The target is a bacterial GatB/YqeY domain-containing protein: MSLTQRIEQEYLAAYKAKQEIVLLTLRAVKTACKLKQVDLKRPLEDADVLAVLQKEAKQRQESIELFTAANRADLADKEAAELAVLKTFLPEAMSEEALRAVVDETIARLGVASVQDMSKVMQAIMAEHKGKVDGKALSALVKARLQP

The starting minibinder is: ESEEELIEEMRELLEEFKELRELIEEDDDDDDDDYFFESALEDDIEIAEFIEEKAEENGEDAKRLFRPLLRKLARKVKQLKVEIEEEREARRRR

Predicted complex (target, then binder):
């Protein structure tokens, strides 16, 4: 089953069950996919749909941070609920434990010992684990491991 | 992209949200689809009004902090217009 088919199936199920947050979230995804298809001038592949989902999730994460900083937890909570829906369609992110293991392994494999080589470690991990790793979380872990 | 351009863009977006709200209310019936469009629209209007209020209170710093969210809202206006028109076309074909 393609991601497009799964999104459509879950949208219809949410419509019948009147699950408002799921409907709003998937409607935005379906529209973004339609606009992307117009831009690409070809049918979307699962990779294209994943890119849409990742962009939509990033936008919600940014909104959560902004509304939280502005002391608007009500708006931040709504964005967080939508983010949770989007995450059900994304590949499972690495756990913190798994990410630490990848960082330790990569540092050992590359033989690096200082913060000066941080970008080398980052590039290697990002290349091997596309879409499964949060760049901010990775950067913080790599920095912590290379700075005693 | 001057501060005045950002403020004008926010005002235009807020007016578009309000026009869409009036359009939905004009076409109001008991259909659940209209309820979800109205609910989504009211949330977007609240966010746009919040951004406008913060831009007026905090000046240039607030505008820079909210610029990514403003772009998100501009895309949502385009998305919502498309969704409403498609729903109305589907109803006319039934």
């Amino acid at each position: 089953m393609s991601l497009t088919q799964r999104i459509e199936q879950e949208y219809l199920a949410a419509y019948k069950a009147k699950q408002e947050i799921v409907l709003l979230t998937l409607r935005a995804v379906k529209t973004a996919c339609k606009l992307k298809q117009v831009d690409l001038k070809r049918p979307l592949e699962d990779a294209d749909v994943l890119a849409v989902l990742q962009k939509e999730a990033k936008q919600r994460q940014e909104s959560i941070e902004l509304f939280t900083a502005a002391n608007r937890a009500d708006l931040a909570d709504k964005e967080a609920a939508e983010l949770a829906v989007l995450k059900t369609f994304l590949p499972e992110a690495m756990s913190e434990e798994a990410l630490r293991a990848v960082v330790d392994e990569t540092i050992a494999r590359l033989g690096v010992a200082s913060v000066q080589d941080m970008s080398k470690v980052m590039q290697a991990i990002m290349a091997e684990h596309k879409g499964k790793v949060d760049g901010k979380a990775l950067s913080a872990l790599v920095k912590a491991r290379l700075q005693p | 992209e001057s501060e005045e351009e950002l403020i004008e863009e926010m005002r235009e977006l807020l007016e578009e949200f309000k026009e869409l709200r009036e359009l939905i209310e004009e076409d109001d019936d008991d259909d659940d689809d209209d309820y979800f469009f109205e609910s989504a629209l009211e949330d977007d209007i609240e966010i746009a009004e919040f951004i406008e209020e913060k831009a007026e209170e905090n000046g240039e710093d607030a505008k820079r902090l909210f610029r990514p969210l403003l772009r998100k809202l501009a895309r949502k206006v385009k998305q919502l217009k498309v969704e409403i028109e498609e729903e109305r076309e589907a109803r006319r074909r039934r």

Every structure and binding effect described here is a computational prediction, with no experimental measurement behind it.

What happens when the binder takes Asp32Leu and Arg75Lys together? Predicted affinity falls, and the starting design remains the baseline. Asp32 only grazes the target's Tyr15 and Lys18, while Arg75 hydrogen-bonds to its Gln59, close to the like-charged Lys55. Lysine keeps the charge but has less reach. The new design cannot be placed reliably on the target, however, and neither swap can be singled out.

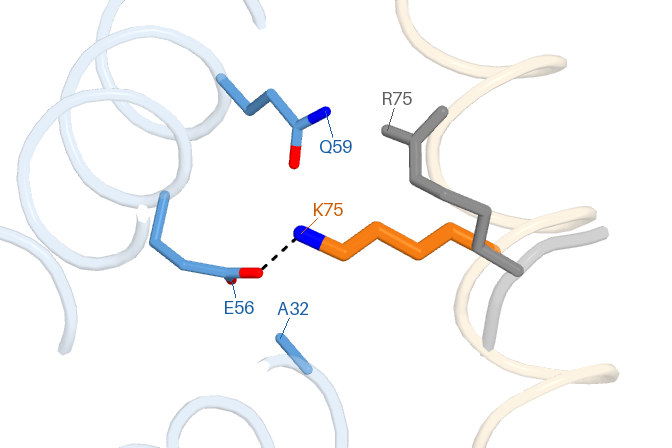
Arg75Lys near Ala32, Glu56 and Gln59, with the old side chain in gray, the new one in orange and target residues in blue. In every panel, a dashed line is a polar contact in that particular model; only those that persist from model to model count as bonds in the text.

How about Phe36Glu with Asp43Glu, both in the binder's second helix? The pair is predicted to be deleterious and is dropped. Phe36 rests against the target's Lys18, Glu20 and Leu23, and Asp43 forms a salt bridge with its Lys78. Trading an aromatic ring for an acid beside Glu20 could be costly, but the new binding mode is uncertain and either swap may be responsible.

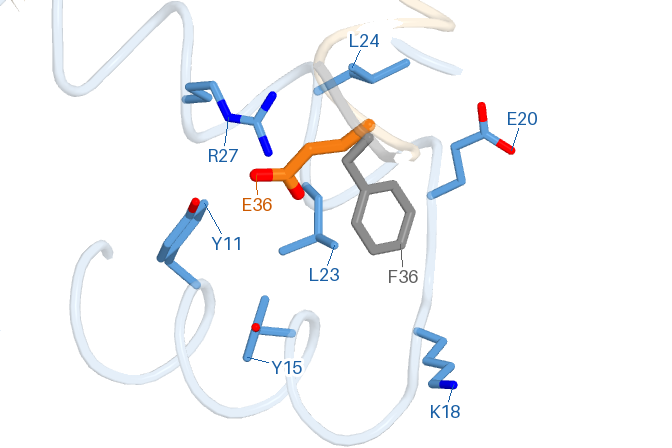
Phe36Glu laid onto the earlier pose, near the target's Lys18, Glu20 and Leu23.

What does Leu65Glu do in the binder's third helix? Predicted affinity falls, so the baseline stays. Leucine here just brushes the target's Leu66, and the glutamate design has no dependable placement. A charge may be unwelcome beside this nonpolar residue, though so light a contact explains little.

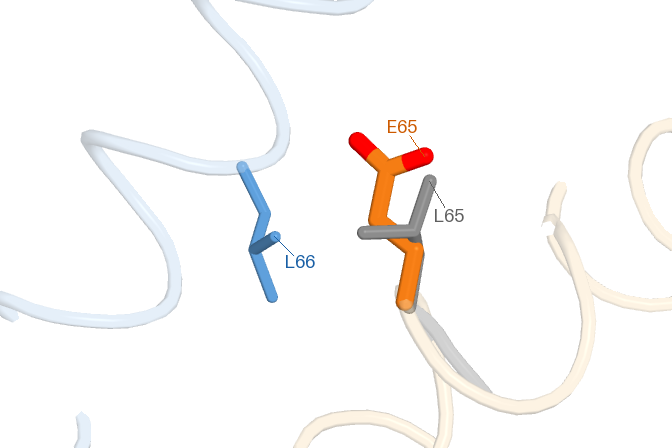
Leu65Glu beside the target's Leu66.

And Phe50Leu, back in the second helix? Predicted affinity rises sharply, making this the new baseline. Leucine touches the same target residues as phenylalanine: Phe67, Ala70 and Arg72. Elsewhere, the binder's Leu65 now meets Ala69 and Ala70, and its Lys72 settles against Ser63 and away from the like-charged Arg60, although its Glu83 loses a hydrogen bond to Thr31. The smaller hydrophobic side chain probably lets the helices seat better.

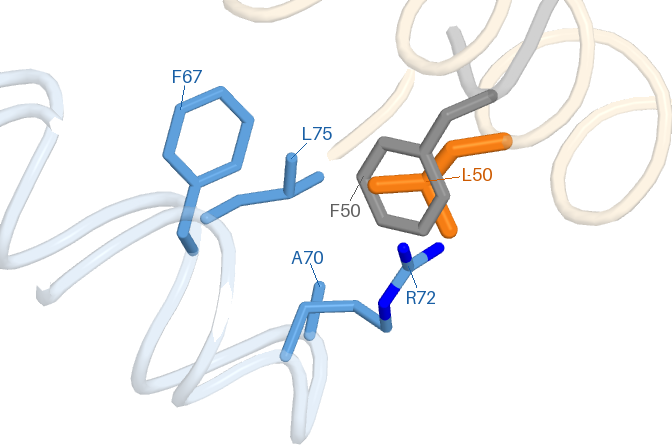
Phe50Leu among the target's Phe67, Ala70, Arg72 and Leu75.

What comes of Glu83Asn in the third helix? The swap is predicted to be beneficial and joins the baseline. Glu83 lies against the target's Arg27. Asparagine keeps that contact and restores the hydrogen bond to Thr31, while the binder's Phe37 loses touch with Arg27. A shorter, neutral amide seems to suit this polar spot.

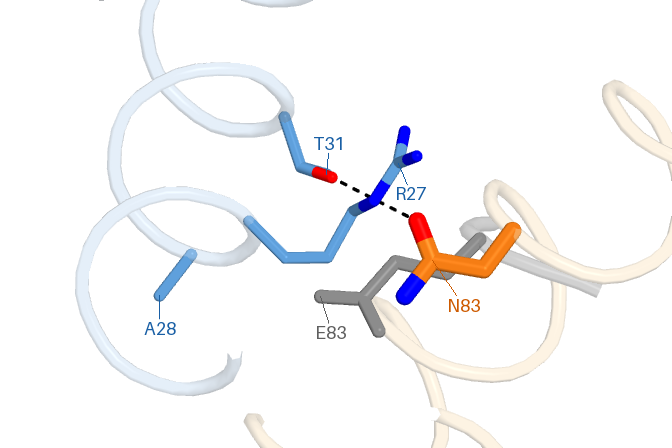
Glu83Asn with the target's Arg27, Ala28 and Thr31.

How does the binder respond to Tyr35Arg? Its predicted affinity falls, and tyrosine is kept. Tyr35 makes only glancing contact with the target's Glu20, whereas arginine puts a positive charge near its Lys18. That repulsion plausibly outweighs a new contact between the binder's Asp32 and the target's Tyr15.

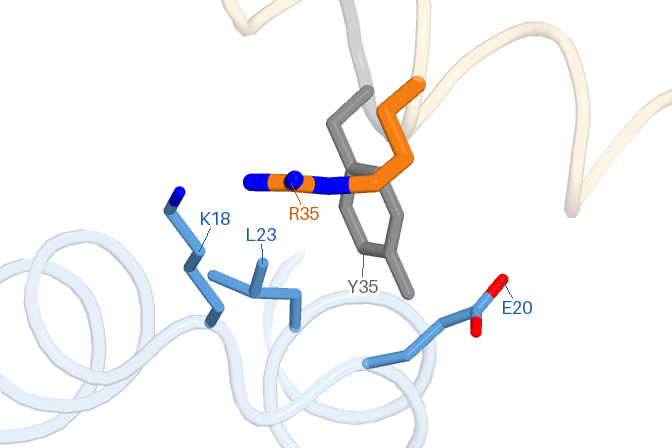
Tyr35Arg near the target's Lys18, Glu20 and Leu23.

What if Ser39Lys and Gln79Tyr arrive together? Predicted affinity rises, and both are carried forward. Lys39 keeps serine's contacts with the target's Glu20 and Leu24 but gives up the hydrogen bond to Glu20. Gln79 touches the target's Ala28 and Thr31; tyrosine extends that footprint to Ala32 and Leu35 and hydrogen-bonds to Glu56.

The binder also gains a salt bridge from Asp33 to Arg27, and hydrogen bonds involving backbone atoms join its Asp32 to Tyr15 and its Tyr35 to Lys18. A ring with a polar tip looks well matched to the surface facing position 79, but the credit belongs to the pair.

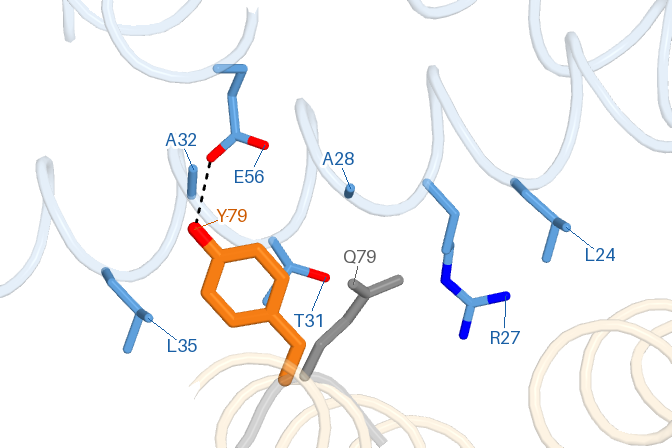
Gln79Tyr with the target's Ala28, Thr31, Ala32, Leu35 and Glu56.

Where does Glu46Val in the second helix lead? It is predicted to be neutral and is not adopted. Valine retains glutamate's contact with the target's Leu75 but cannot form its salt bridge to Arg72, and the binder's Leu50 also parts from Arg72. New hydrogen bonds, from the binder's Asp33 to Tyr15 and its Asn83 to Arg27, may compensate.

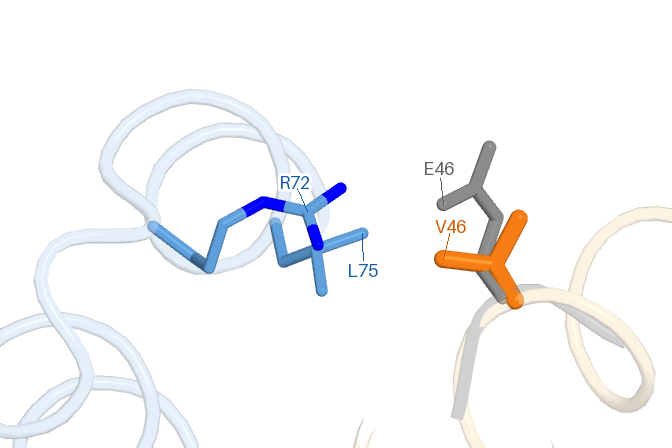
Glu46Val beside the target's Arg72 and Leu75.

What is the effect of Leu50Gln? Predicted affinity falls steeply, so leucine stays. Leu50 nestles against the target's Phe67 and Arg72, while glutamine finds no lasting partner. The binder shifts, gaining contacts through Asp34 and Phe36 but losing the hydrogen bonds to the target's Tyr15 and Lys18. Since glutamine is similar in size to leucine, polarity is the likely problem.

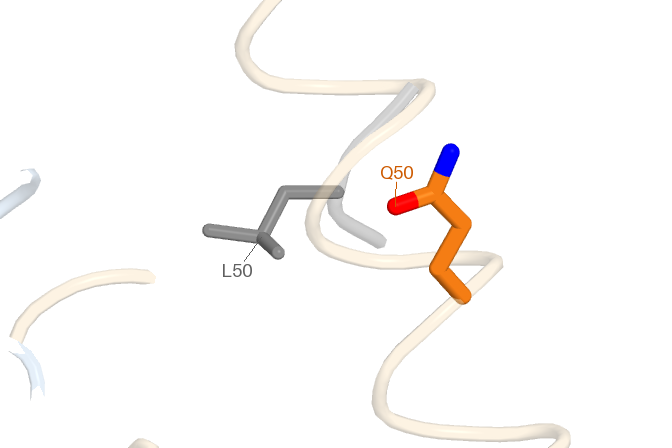
Leu50Gln with the old binder laid onto the new pose, where no target residue is close enough to draw.

How do Phe37Leu and Pro68Arg fare as a pair? They are predicted to be strongly deleterious and are discarded. The binder's Phe37 has no consistent target contact by now, while its Pro68 leans on the target's Leu66. A long, charged arginine could disturb that nonpolar contact, but the design's position is unresolved and Phe37Leu may contribute too.

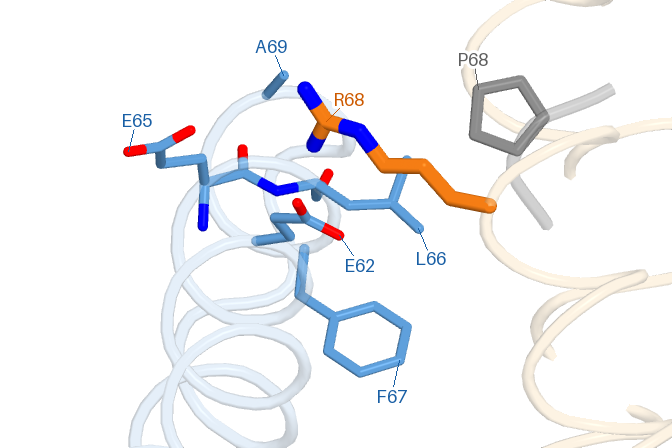
Pro68Arg laid onto the earlier pose, near the target's Glu62, Glu65, Leu66, Phe67 and Ala69.

What about Leu69Phe in the third helix? The result is a large fall in predicted affinity, leaving the baseline unchanged. Leu69 fits against the target's Leu66 and Phe67, and with phenylalanine no trustworthy arrangement emerges. Both side chains are hydrophobic, which suggests the ring is too bulky or the wrong shape.

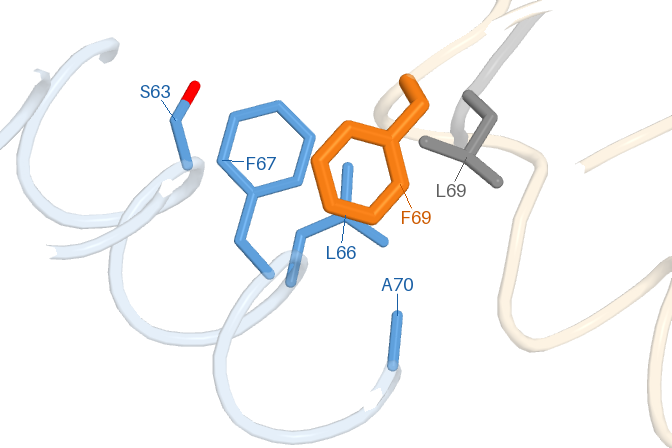
Leu69Phe laid onto the earlier pose, near the target's Ser63, Leu66, Phe67 and Ala70.

What does Glu46Tyr bring? Predicted affinity falls markedly, and glutamate stays. Like valine, tyrosine touches the target's Leu75, forfeits the Arg72 salt bridge and costs Leu50 its Arg72 contact. Here the binder's Tyr35 also loses its hydrogen bond to Lys18, though its Lys39 pairs with Glu20. Because valine is tolerated, the missing bridge alone cannot explain the drop; the ring's bulk is a likelier cause.

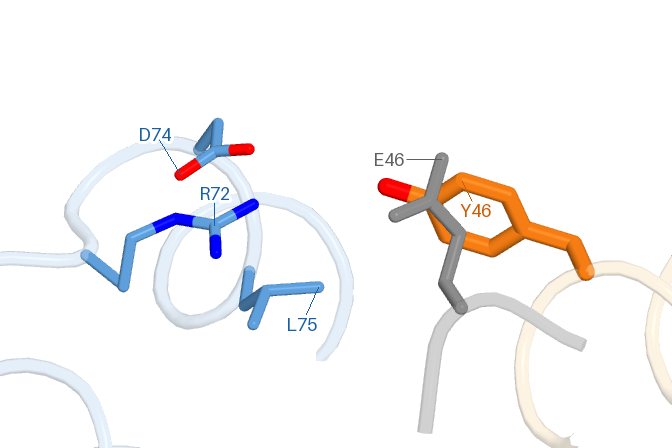
Glu46Tyr near the target's Arg72, Asp74 and Leu75.

How does Leu65Lys play out? This swap is predicted to be highly deleterious and is set aside. Leu65 covers the target's Ala69 and Ala70, whereas lysine merely skims Leu66. The binder's Tyr35 comes away from Lys18 and Leu23, and new contacts through its Phe36, Lys39 and Lys78 apparently do not make up for it. Together with Leu65Glu, this suggests that the position disfavors either charge.

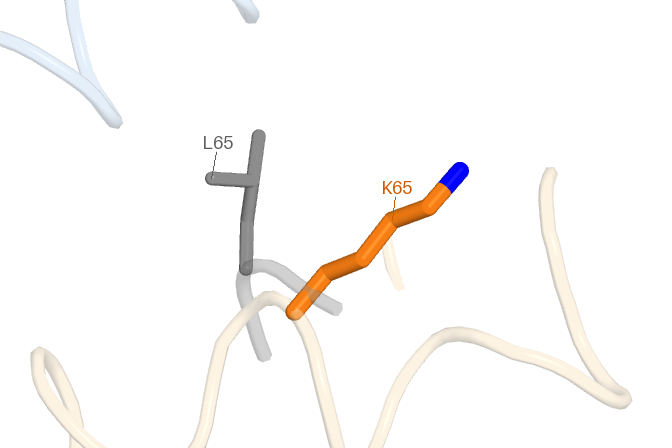
Leu65Lys with the old binder laid onto the new pose, and no target residue near enough to show.

What follows from Lys39Gln with Ala40Val in the second helix? Predicted affinity holds steady, as does the baseline. Glutamine touches the target's Glu20 and Leu24 just as lysine does, and valine firms up alanine's faint contact with Leu24. The binder's Asp33 also gains a backbone hydrogen bond with Tyr15. A positive charge at position 39 appears dispensable, at least alongside Val40.

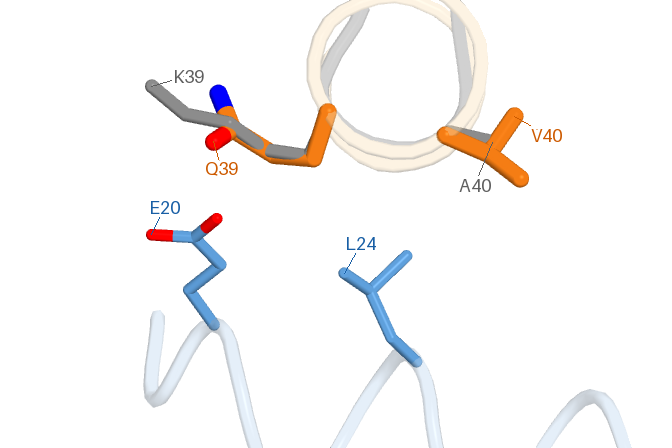
Lys39Gln and Ala40Val facing the target's Glu20 and Leu24.

And what if Ala40Val is paired with Glu86Asp? The combination is predicted to be neutral and is not kept. Valine again makes fuller contact with the target's Leu24. Glu86, in the binder's third helix, forms salt bridges with the target's Arg27 and Lys34, while the shorter aspartate holds on to Lys34 alone. The effects may both be small, or they may cancel.

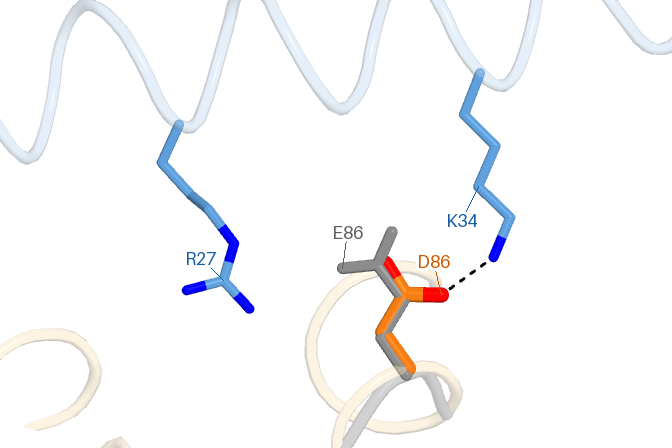
Glu86Asp with the target's Arg27 and Lys34.

The best design overall therefore carries Ser39Lys, Phe50Leu, Gln79Tyr and Glu83Asn. Its modelled interface is confident, and its predicted affinity is far above that of the start.

Its sequence is: ESEEELIEEMRELLEEFKELRELIEEDDDDDDDDYFFEKALEDDIEIAELIEEKAEENGEDAKRLFRPLLRKLARKVKYLKVNIEEEREARRRR

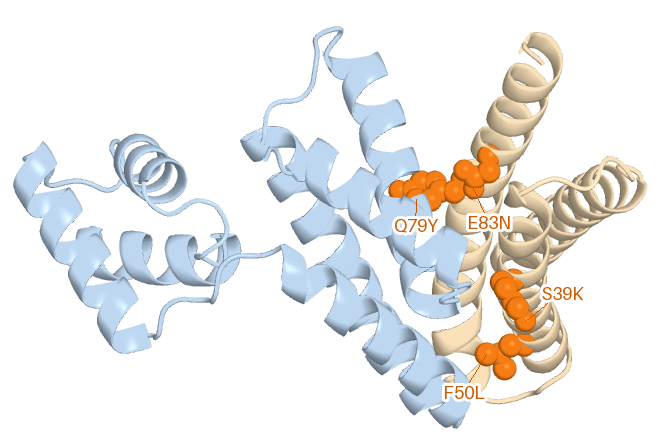
The final complex, with the target in pale blue, the binder in pale orange and side chains that differ from the start as orange spheres.

What does this target want from a binder? Above all, the predictions favor moderately sized hydrophobic side chains over its Leu66, Phe67, Ala69 and Ala70. That means leucine at binder positions 50, 65 and 69, with Ile47 and Pro68 alongside. They disfavor phenylalanine at 50 or 69, glutamine at 50 and either charge at 65.

Along the third helix, they favor a short amide at 83 to hydrogen-bond with the target's Thr31. Tyrosine at 79 spans the surface from Ala28 to Leu35 and reaches Glu56, though it is tested only with Ser39Lys. In the second helix, the binder's Tyr35 and Phe36 cover the target's Lys18, Leu23, Leu24 and Arg27, and arginine at 35 is best avoided.

Salt bridges complete the modelled interface: the binder's Asp33, Asp43, Glu46, Lys72 and Glu86 pair with the target's Arg27, Lys78, Arg72, Glu79 and Lys34, respectively. Not all look essential, since position 46 accepts a small valine, though not a bulky tyrosine. Positions 39, 40 and 86 also appear forgiving in the combinations tried.